# Designing an antibody Fv against a Nocardia protein

The target is a pyridoxamine 5'-phosphate oxidase family protein from Nocardia.

Target sequence: MGKRVVGTGSESSGDPRALSLVAALELLGYASAGRLIYIRHALPTLHPAGHLLEGGDLIVFLAATASLGPQRQVVSYQADPLDPATGLRWCVLVTGISNEITDPAEQRHYRTVMPLVAGARPRLLRIHPELAERIADLDGVNER

Starting heavy and light chains, each numbered sequentially: VH: QVQLVQSGAEVKKPGSSVKVSCKASGYTFTDYFIHWVRQAPGQGLEWIGYIDPEDDKTEYNQKFKDKATITADESTNTAYMELSSLRSEDTAVYYCARLFLGFDYWGQGTLVTVSS VL: DIQMTQSPSTLSASVGDRVTITCSASSSIKSLHWYQQKPGKAPKLLIYTNVYLESGVPARFSGSGSGTEFTLTISSLQPDDFATYYCHQNDKAPSTFGQGTKVEVK

Predicted starting complex, target first:
């Protein structure tokens, strides 16, 4: 009986943005880049970023010139993965506490395993996800 | 301000070699690999390879493995590409480029012409 | 190697037209980039990773697609947009480009 799982769980039918952390991380695995959102000098700032997933954490690659200080603690990461199960492209937002990866052995590890961004020594952030949201594509008419 | 400035055009005879330079400024040179891309006249873009300026590690497109040698000099923030045993089909514009989520900065290109 | 095939090779259009260029990969890729090149100039990054506009690129440019099929769209062609466009993958070595699409005045 490995058939359909009905999506009638306790998810609110009036909240299209609700998304479990497990589902968010699975969706982010289908993308390789996104945008880091954080506060700098009291203003929201957005940086292009690459990412990968390891052990329930999100590892984020920022340009070396990013003006992100080590005092950043809570950040959001947004990407637009294509869900292979539905064929729909989602806007996914994950929020959590970030720590810059400064250990040389960890830096070498992540630079070795990120072939999609081969050619940079980015600033590396580890985000431990605490919240996730899904934002539907609003271009054109949607039945969602 | 990020800039990649390449050496000037070269006219070479078959069988000789040429060394093209790419000087980087406006960022920390060792933070990004330098890639090389060629464009033959009227043709598209072909990736040649890259160098990591920090440890001199290189990777080459197999097509160019015995043709191109990529090096870097951290003390001058300059990458080099040497083409050996030049033939007429090596005539092309050669670009250096920096990679971060696509090739975000390019050199102006160096025309290498190989003719008798 | 992953082969990138663009269509069409040449496209004649007028200012104000909606222009669509497609790029097909021979196997699935996660990240596709688009470049604009004018004669005698280096390529310029327009779109990185399928959908994201590079800084300073006009909003009339957009990217879409995933897997093996990708599209660059110019919503209302401007005189500055007559150029050759290339798609590019760097997911797997060797990094490869499409053969190019020349957009010329009708």
């Amino acid at each position: 009986m490995g058939k359909r799982v009905v999506g009638t769980g306790s998810e609110s039918s009036g909240d299209p943005r609700a998304l479990s952390l497990v589902a968010a991380l699975e969706l982010l695995g289908y993308a390789s880049a996104g945008r880091l959102i954080y506060i700098r000098h009291a203003l929201p700032t957005l940086h292009p970023a690459g990412h990968l997933l390891e052990g329930g954490d999100l590892i984020v690659f920022l340009a070396a010139t990013a003006s992100l200080g080590p005092q950043r603690q809570v950040v959001s990461y947004q990407a637009d993965p294509l869900d292979p199960a539905t064929g729909l492209r989602w806007c996914v937002l994950v929020t959590g506490i970030s720590n810059e990866i400064t250990d040389p052995a960890e830096q070498r590890h992540y630079r070795t395993v990120m072939p999609l961004v081969a050619g940079a020594r980015p600033r590396l952030l580890r985000i431990h996800p605490e919240l996730a949201e899904r934002i539907a594509d609003l271009d054109g008419v949607n039945e969602r | 301000q990020v800039q990649l400035v390449q050496s000037g055009a070269e006219v070479k005879k078959p069988g000789s070699s040429v060394k093209v330079s790419c000087k980087a400024s406006g960022y920390t040179f060792t933070d990004y690999f330098i890639h090389w891309v060629r464009q033959a006249p009227g043709q598209g873009l072909e990736w040649i390879g890259y160098i990591d300026p920090e440890d001199d590690k290189t990777e080459y497109n197999q097509k160019f493995k015995d043709k191109a040698t990529i090096t870097a000099d951290e003390s001058t923030n300059t990458a080099y590409m040497e083409l050996s045993s030049l033939r007429s089909e090596d005539t092309a514009v050669y670009y250096c480029a920096r990679l971060f989520l696509g090739f975000d900065y390019w050199g102006q290109g160096t025309l290498v012409t190989v003719s008798s | 190697d992953i082969q990138m095939t663009q269509s069409p090779s040449t496209l004649s259009a007028s200012v104000g037209d909606r222009v669509t260029i497609t790029c097909s990969a021979s196997s699935s890729i996660k990240s596709l980039h688009w470049y604009q090149q004018k004669p005698g100039k280096a390529p310029k990054l327009l779109i990185y990773t399928n959908v994201y506009l590079e800084s300073g690129v006009p909003a009339r440019f957009s990217g879409s697609g995933s897997g093996t099929e990708f599209t660059l769209t110019i919503s209302s062609l401007q005189p500055d947009d007559f150029a050759t466009y290339y798609c590019h993958q760097n997911d797997k070595a060797p990094s490869t480009f499409g053969q190019g699409t020349k957009v010329e005045v009708k």

Every structure and effect described here comes from computer prediction, not from measurement.

## Mutant 1: heavy D31S + light Y52R

Does the binder attach better after heavy D31S + light Y52R?

Prediction: No, it attaches far less well.

In the starting design, heavy D31 in CDR-H1 rests against target A64 and shares a backbone hydrogen bond with target R121. Light Y52 in CDR-L2 lies across target A33, G34 and R35. The mutant cannot be placed reliably on the target, so its contacts are unknown. Trading an aromatic ring for a positive charge beside target R35 may be unfavorable, but neither replacement is tested alone. We keep the starting design.

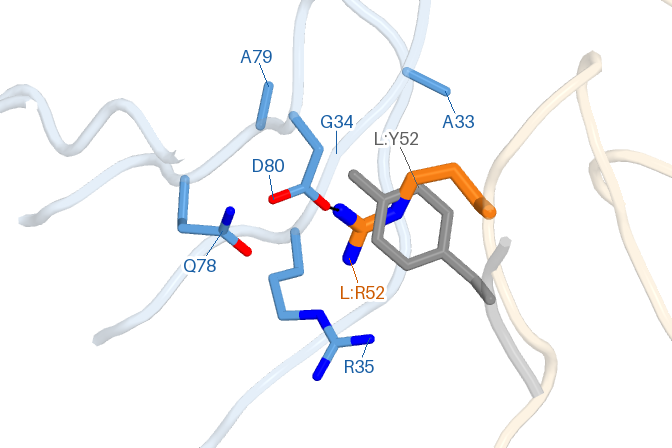
Light Y52R is shown with the old side chain in gray, the new one in orange, and target residues including A33, G34 and R35 in blue. These views use one predicted model apiece and draw its polar contacts as dashes; the discussion ignores those that don't recur across predictions.

## Mutant 2: light L53R

Does light L53R raise, lower or preserve binding?

Prediction: It lowers it.

Neither leucine nor arginine at this CDR-L2 position keeps a steady hold on the target, so the contacts do not explain the loss. The starting design stays.

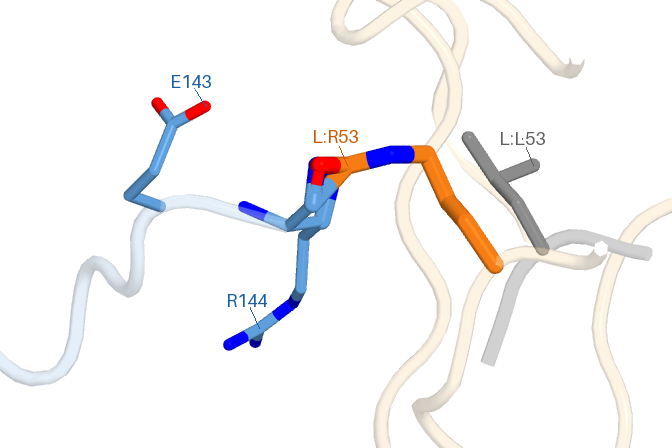
Light L53R is shown with target E143 and R144.

## Mutant 3: light Y48W

Light Y48W: a good idea or a bad one for binding?

Prediction: A good idea, as the computed affinity rises.

The tyrosine at this framework position sits against target P48. Tryptophan keeps that contact and also reaches target R35. Its broader ring system probably helps by offering a flat face to both the proline ring and the long arginine side chain. This mutant becomes the best design so far.

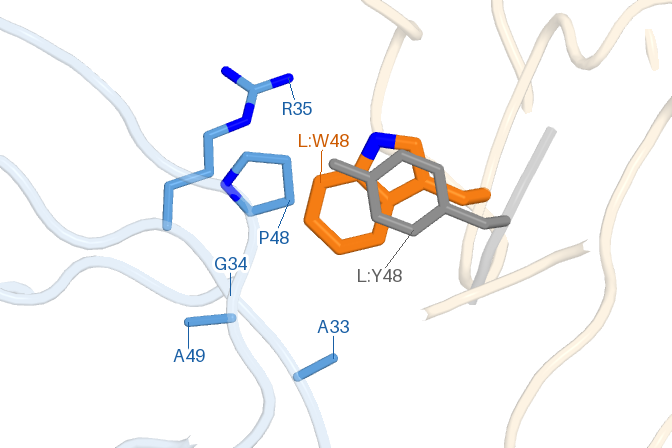
Light Y48W is shown with target R35, P48 and their neighbors.

## Mutant 4: heavy F100M

How well does the binder bind after heavy F100M?

Prediction: Probably far less well than the best design so far.

Heavy F100 in CDR-H3 lies against target L62 and A63. Methionine touches both and adds target F61. Elsewhere, however, heavy Y32 loses its packing and hydrogen bond with target A64, and light W48 parts from target R35. A rigid ring may seat the binder in a way that a flexible side chain cannot. We keep phenylalanine.

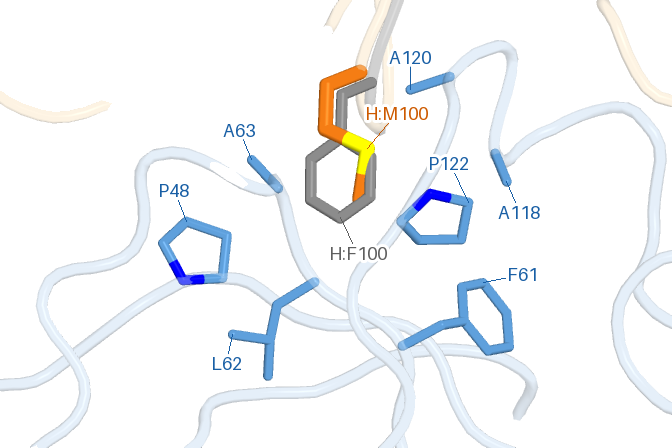
Heavy F100M is shown among target residues including F61, L62 and A63.

## Mutant 5: heavy F33P + heavy L99P + light L53F

Does heavy F33P + heavy L99P + light L53F affect binding?

Prediction: It seems to, and binding weakens greatly.

Beforehand, heavy F33 and L99 both touch target G119, and the backbone of heavy F33 hydrogen-bonds to it. Light L53 has no lasting contact. Afterward, no trustworthy bound arrangement emerges. Proline restricts the backbone and lacks an amide hydrogen, so it could distort CDR-H1 and CDR-H3, although the effects of these replacements cannot be separated. None is kept.

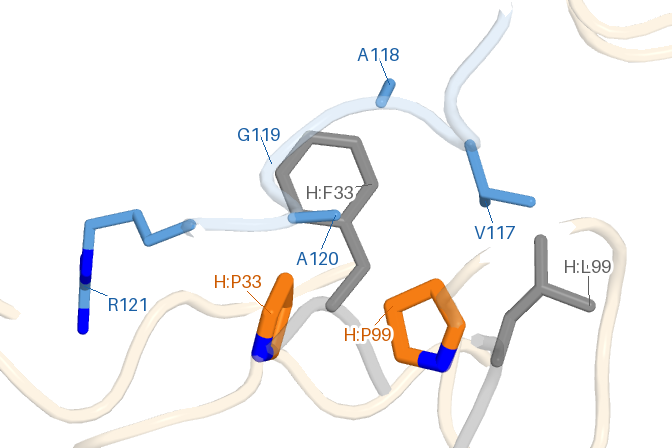
Heavy F33P + heavy L99P is shown beside the target stretch from V117 to R121.

## Mutant 6: light W48V

Would you say the binder attaches better after light W48V?

Prediction: No, it attaches less well.

Valine gives up the contacts that tryptophan makes with target R35 and P48. Other contacts shift too: light Y52 gains a hydrogen bond to target D80, while heavy F33 loses its backbone bond to target G119. With tryptophan ahead of both tyrosine and valine, this position seems to reward reach and aromatic surface. Tryptophan stays.

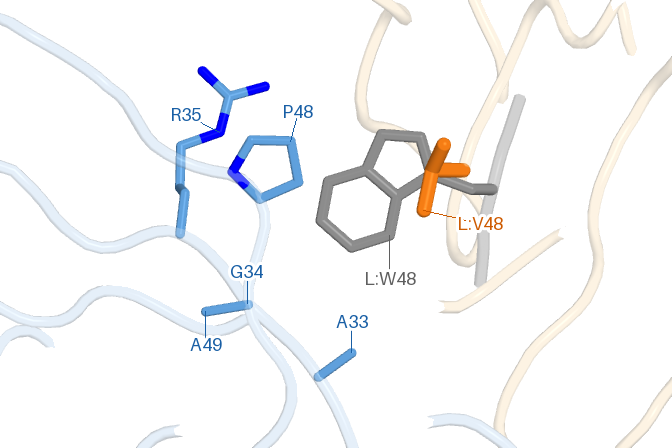
Light W48V is shown with target R35, P48 and A49.

## Mutant 7: heavy Y27I

Is binding raised, lowered or preserved by heavy Y27I?

Prediction: It is roughly preserved.

Heavy Y27 in CDR-H1 only grazes target T65, and isoleucine finds no stable partner. The hydrogen bond from the heavy T30 backbone to target R121 also disappears, at little apparent cost. This position looks peripheral, and the replacement is not carried forward.

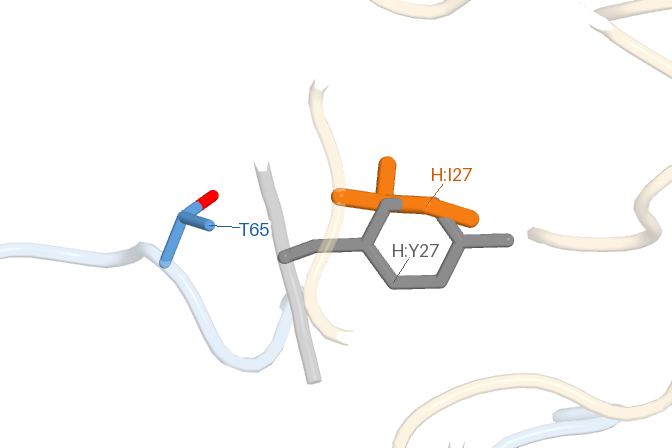
Heavy Y27I is shown with target T65.

## Mutant 8: heavy D31E + heavy F100W + light L53F

Is heavy D31E + heavy F100W + light L53F a good idea or a bad one?

Prediction: A bad idea, as modelled binding drops.

Heavy E31 retains the aspartate's contacts, and light F53 just brushes target R35. Heavy W100 spreads beyond target L62 and A63 to F61, A120 and P122. Heavy D55 gains a salt bridge to target R121, and light N90 hydrogen-bonds to the backbone of target V117.

Against that, heavy T30 loses its bond to target R121, heavy Y32 its packing with target A64, and light W48 its contact with target R35. The bulkier ring may shift the binder, but it is not tested alone. New contacts need not mean a better fit, and we set this mutant aside.

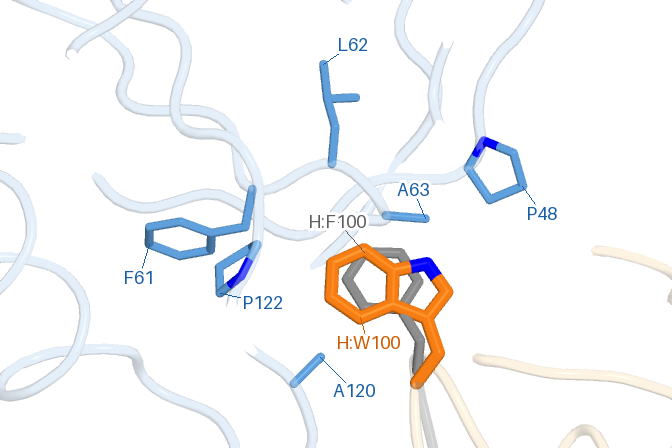
Heavy F100W is shown with target F61, L62, A63, A120 and P122.

## Mutant 9: light L53E

After light L53E, how well does the binder bind?

Prediction: Probably about as well as before.

Like leucine, glutamate makes no persistent contact here. Light S66 comes to rest against target L82, while heavy T30 loses its bond to target R121 and heavy Y32 lets go of target A64. That last loss also occurs in mutant 4, so it is unlikely to explain that large drop by itself. The best design so far is unchanged.

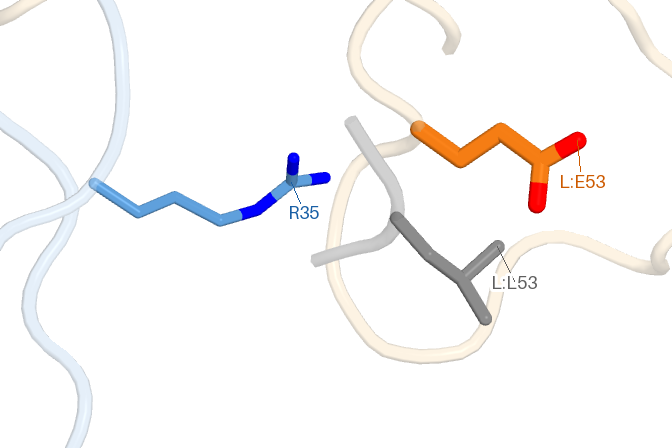
Light L53E is shown with target R35.

## Mutant 10: heavy L99V + light L53R + light N90Y

Does heavy L99V + light L53R + light N90Y make a difference to binding?

Prediction: It seems to, and binding improves.

Light N90 in CDR-L3 hardly reaches target L116, whereas tyrosine lies against both L116 and V117, a nonpolar patch well suited to a ring. At heavy 99, the smaller valine trades packing against target G119 for glancing contact with V117 and G119. Nearby, heavy F100 gains target A118, and heavy L101 forms a backbone hydrogen bond with target V117, although heavy F33 loses its bond to target G119.

Light R53 again has no steady partner. Since it is unfavorable alone, the gain plausibly comes from the other replacements, but we cannot credit either individually. All three are carried forward.

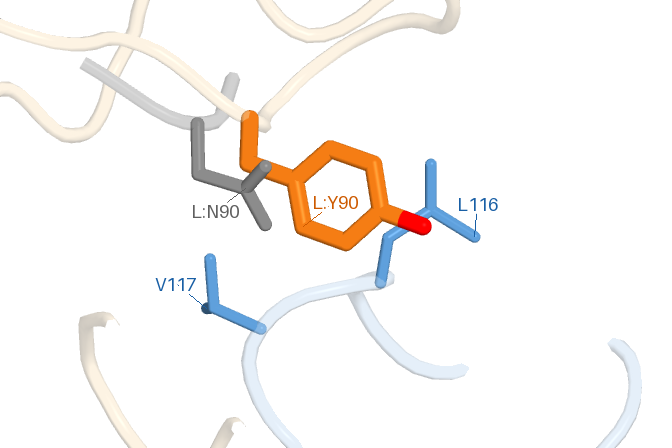
Light N90Y is shown with target L116 and V117.

## Mutant 11: heavy Y32F + light S95A

With heavy Y32F + light S95A, does the binder attach better than the best design so far?

Prediction: Yes, it attaches better.

Removing the hydroxyl of heavy Y32 ends its hydrogen bond to the backbone of target A64. The ring stays against A64 and now meets target T65 as well, so packing may matter more here than that bond. Light 95 has no steady target contact as serine or alanine, though it could act indirectly. We keep both replacements.

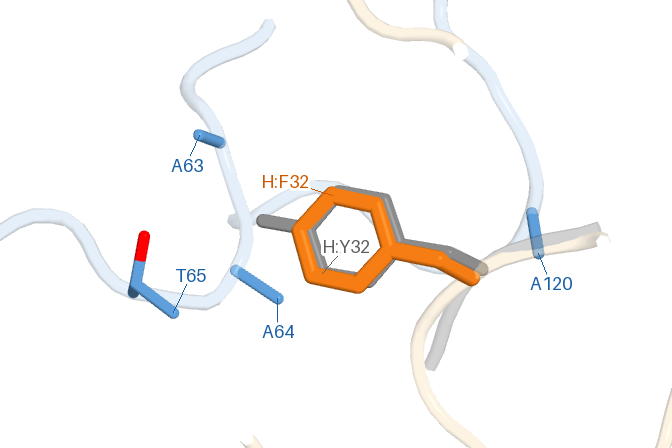
Heavy Y32F is shown with target A63, A64, T65 and A120.

## Mutant 12: light V51L

Will light V51L raise, lower or preserve binding?

Prediction: It raises it.

Light V51 in CDR-L2 touches target R89, and the longer leucine also reaches target D80. Even charged residues offer carbon atoms to pack against, and this added surface may outweigh the lost hydrogen bond between light S31 and target S32. Leucine joins the best design so far.

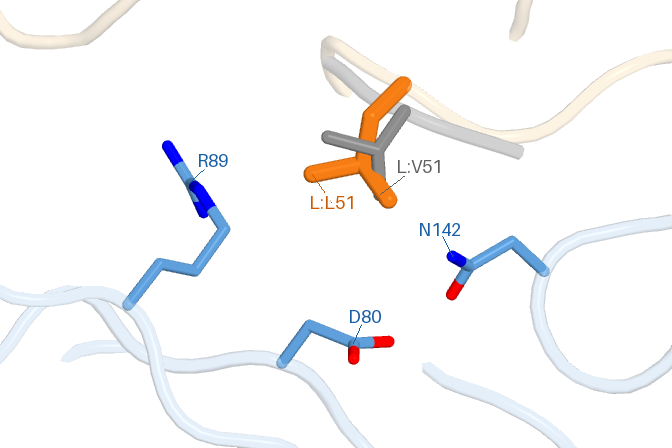
Light V51L is shown with target D80, R89 and N142.

## Mutant 13: heavy D104G

What about heavy D104G: good idea or bad?

Prediction: Neither, really, as computed binding holds steady.

This CDR-H3 position has no consistent contact with the target before or after, which may be why losing the charged side chain matters little. We keep aspartate.

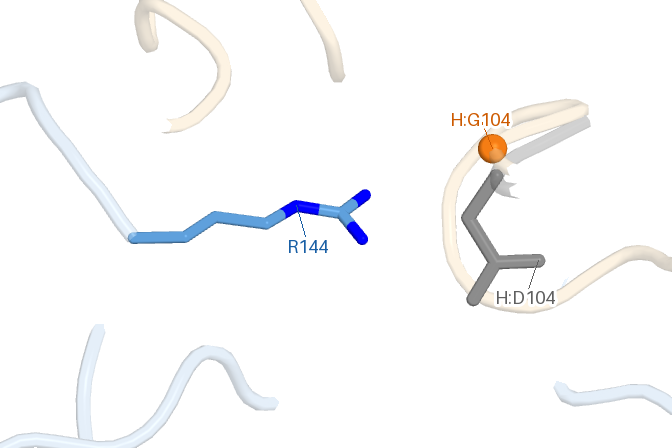
Heavy D104G is shown with target R144.

## Mutant 14: heavy E54Q + heavy F100W

How well does the binder bind with heavy E54Q + heavy F100W?

Prediction: Probably far less well than before.

Heavy E54 in CDR-H2 forms a salt bridge with target R121. Glutamine still lies against that arginine but offers only a neutral hydrogen bond. Heavy W100 reaches target A120 and P122 while giving up A118. Light S31 regains its bond to target S32, but hydrogen bonds vanish between heavy T30 and target R121, heavy L101 and target V117, and light K30 and target G29.

Both lost charge and added bulk could contribute. Heavy F100W also appears in the unfavorable mutant 8, but it is never isolated. Neither replacement is kept.

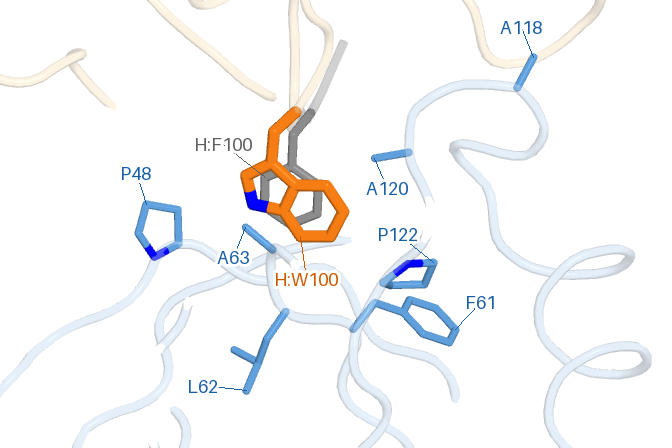
Heavy F100W is shown with target F61, L62, A63, A118, A120 and P122.

## What does this target want from a binder?

The best design overall is mutant 12, which is predicted to bind far better than the starting design and has a confidently modelled interface. It carries heavy Y32F + L99V and light Y48W + V51L + L53R + N90Y + S95A.

Final sequences: VH: QVQLVQSGAEVKKPGSSVKVSCKASGYTFTDFFIHWVRQAPGQGLEWIGYIDPEDDKTEYNQKFKDKATITADESTNTAYMELSSLRSEDTAVYYCARVFLGFDYWGQGTLVTVSS VL: DIQMTQSPSTLSASVGDRVTITCSASSSIKSLHWYQQKPGKAPKLLIWTNLYRESGVPARFSGSGSGTEFTLTISSLQPDDFATYYCHQYDKAPATFGQGTKVEVK

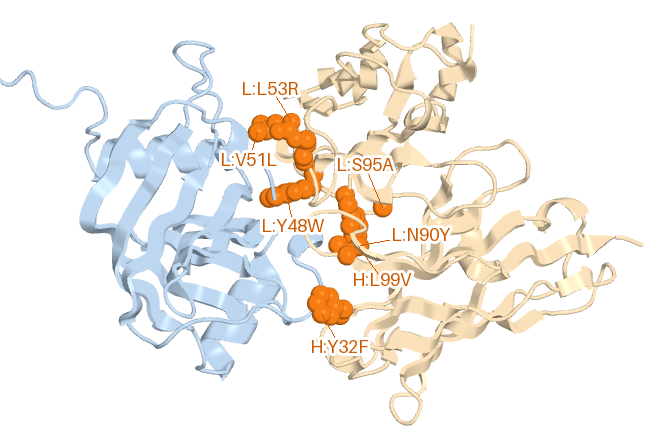
The final complex is shown with the target in pale blue, the binder in pale orange, and side chains that differ from the start as orange spheres.

On the heavy chain, the predictions favor keeping acidic D52 and E54 around target R121, alongside backbone hydrogen bonds from heavy T30 and D31. They favor phenylalanine at heavy 100, against target F61, L62, A63 and A118. The preferred design also sets heavy F32 against target A64 and T65, heavy F33 against target G119 and A120, and heavy L101 against target P48 and A49.

On the light chain, the clearest predicted gains come from single replacements: a broad tryptophan at 48 for target R35 and P48, and a longer aliphatic leucine at 51 for target D80 and R89. Tyrosines at light 52, beside target R35 and D80, and at light 90, over target L116 and V117, have support only from combined replacements. In the final model, light R53 touches target E143 and light E54 pairs with target R144, but no mutant establishes the value of those contacts.

The predictions argue against valine at light 48, methionine at heavy 100, and light L53R on its own. Less certainly, because the replacements come in groups, they discourage prolines at heavy 33 and 99, arginine at light 52, tryptophan at heavy 100, and removing the negative charge that heavy E54 offers to target R121.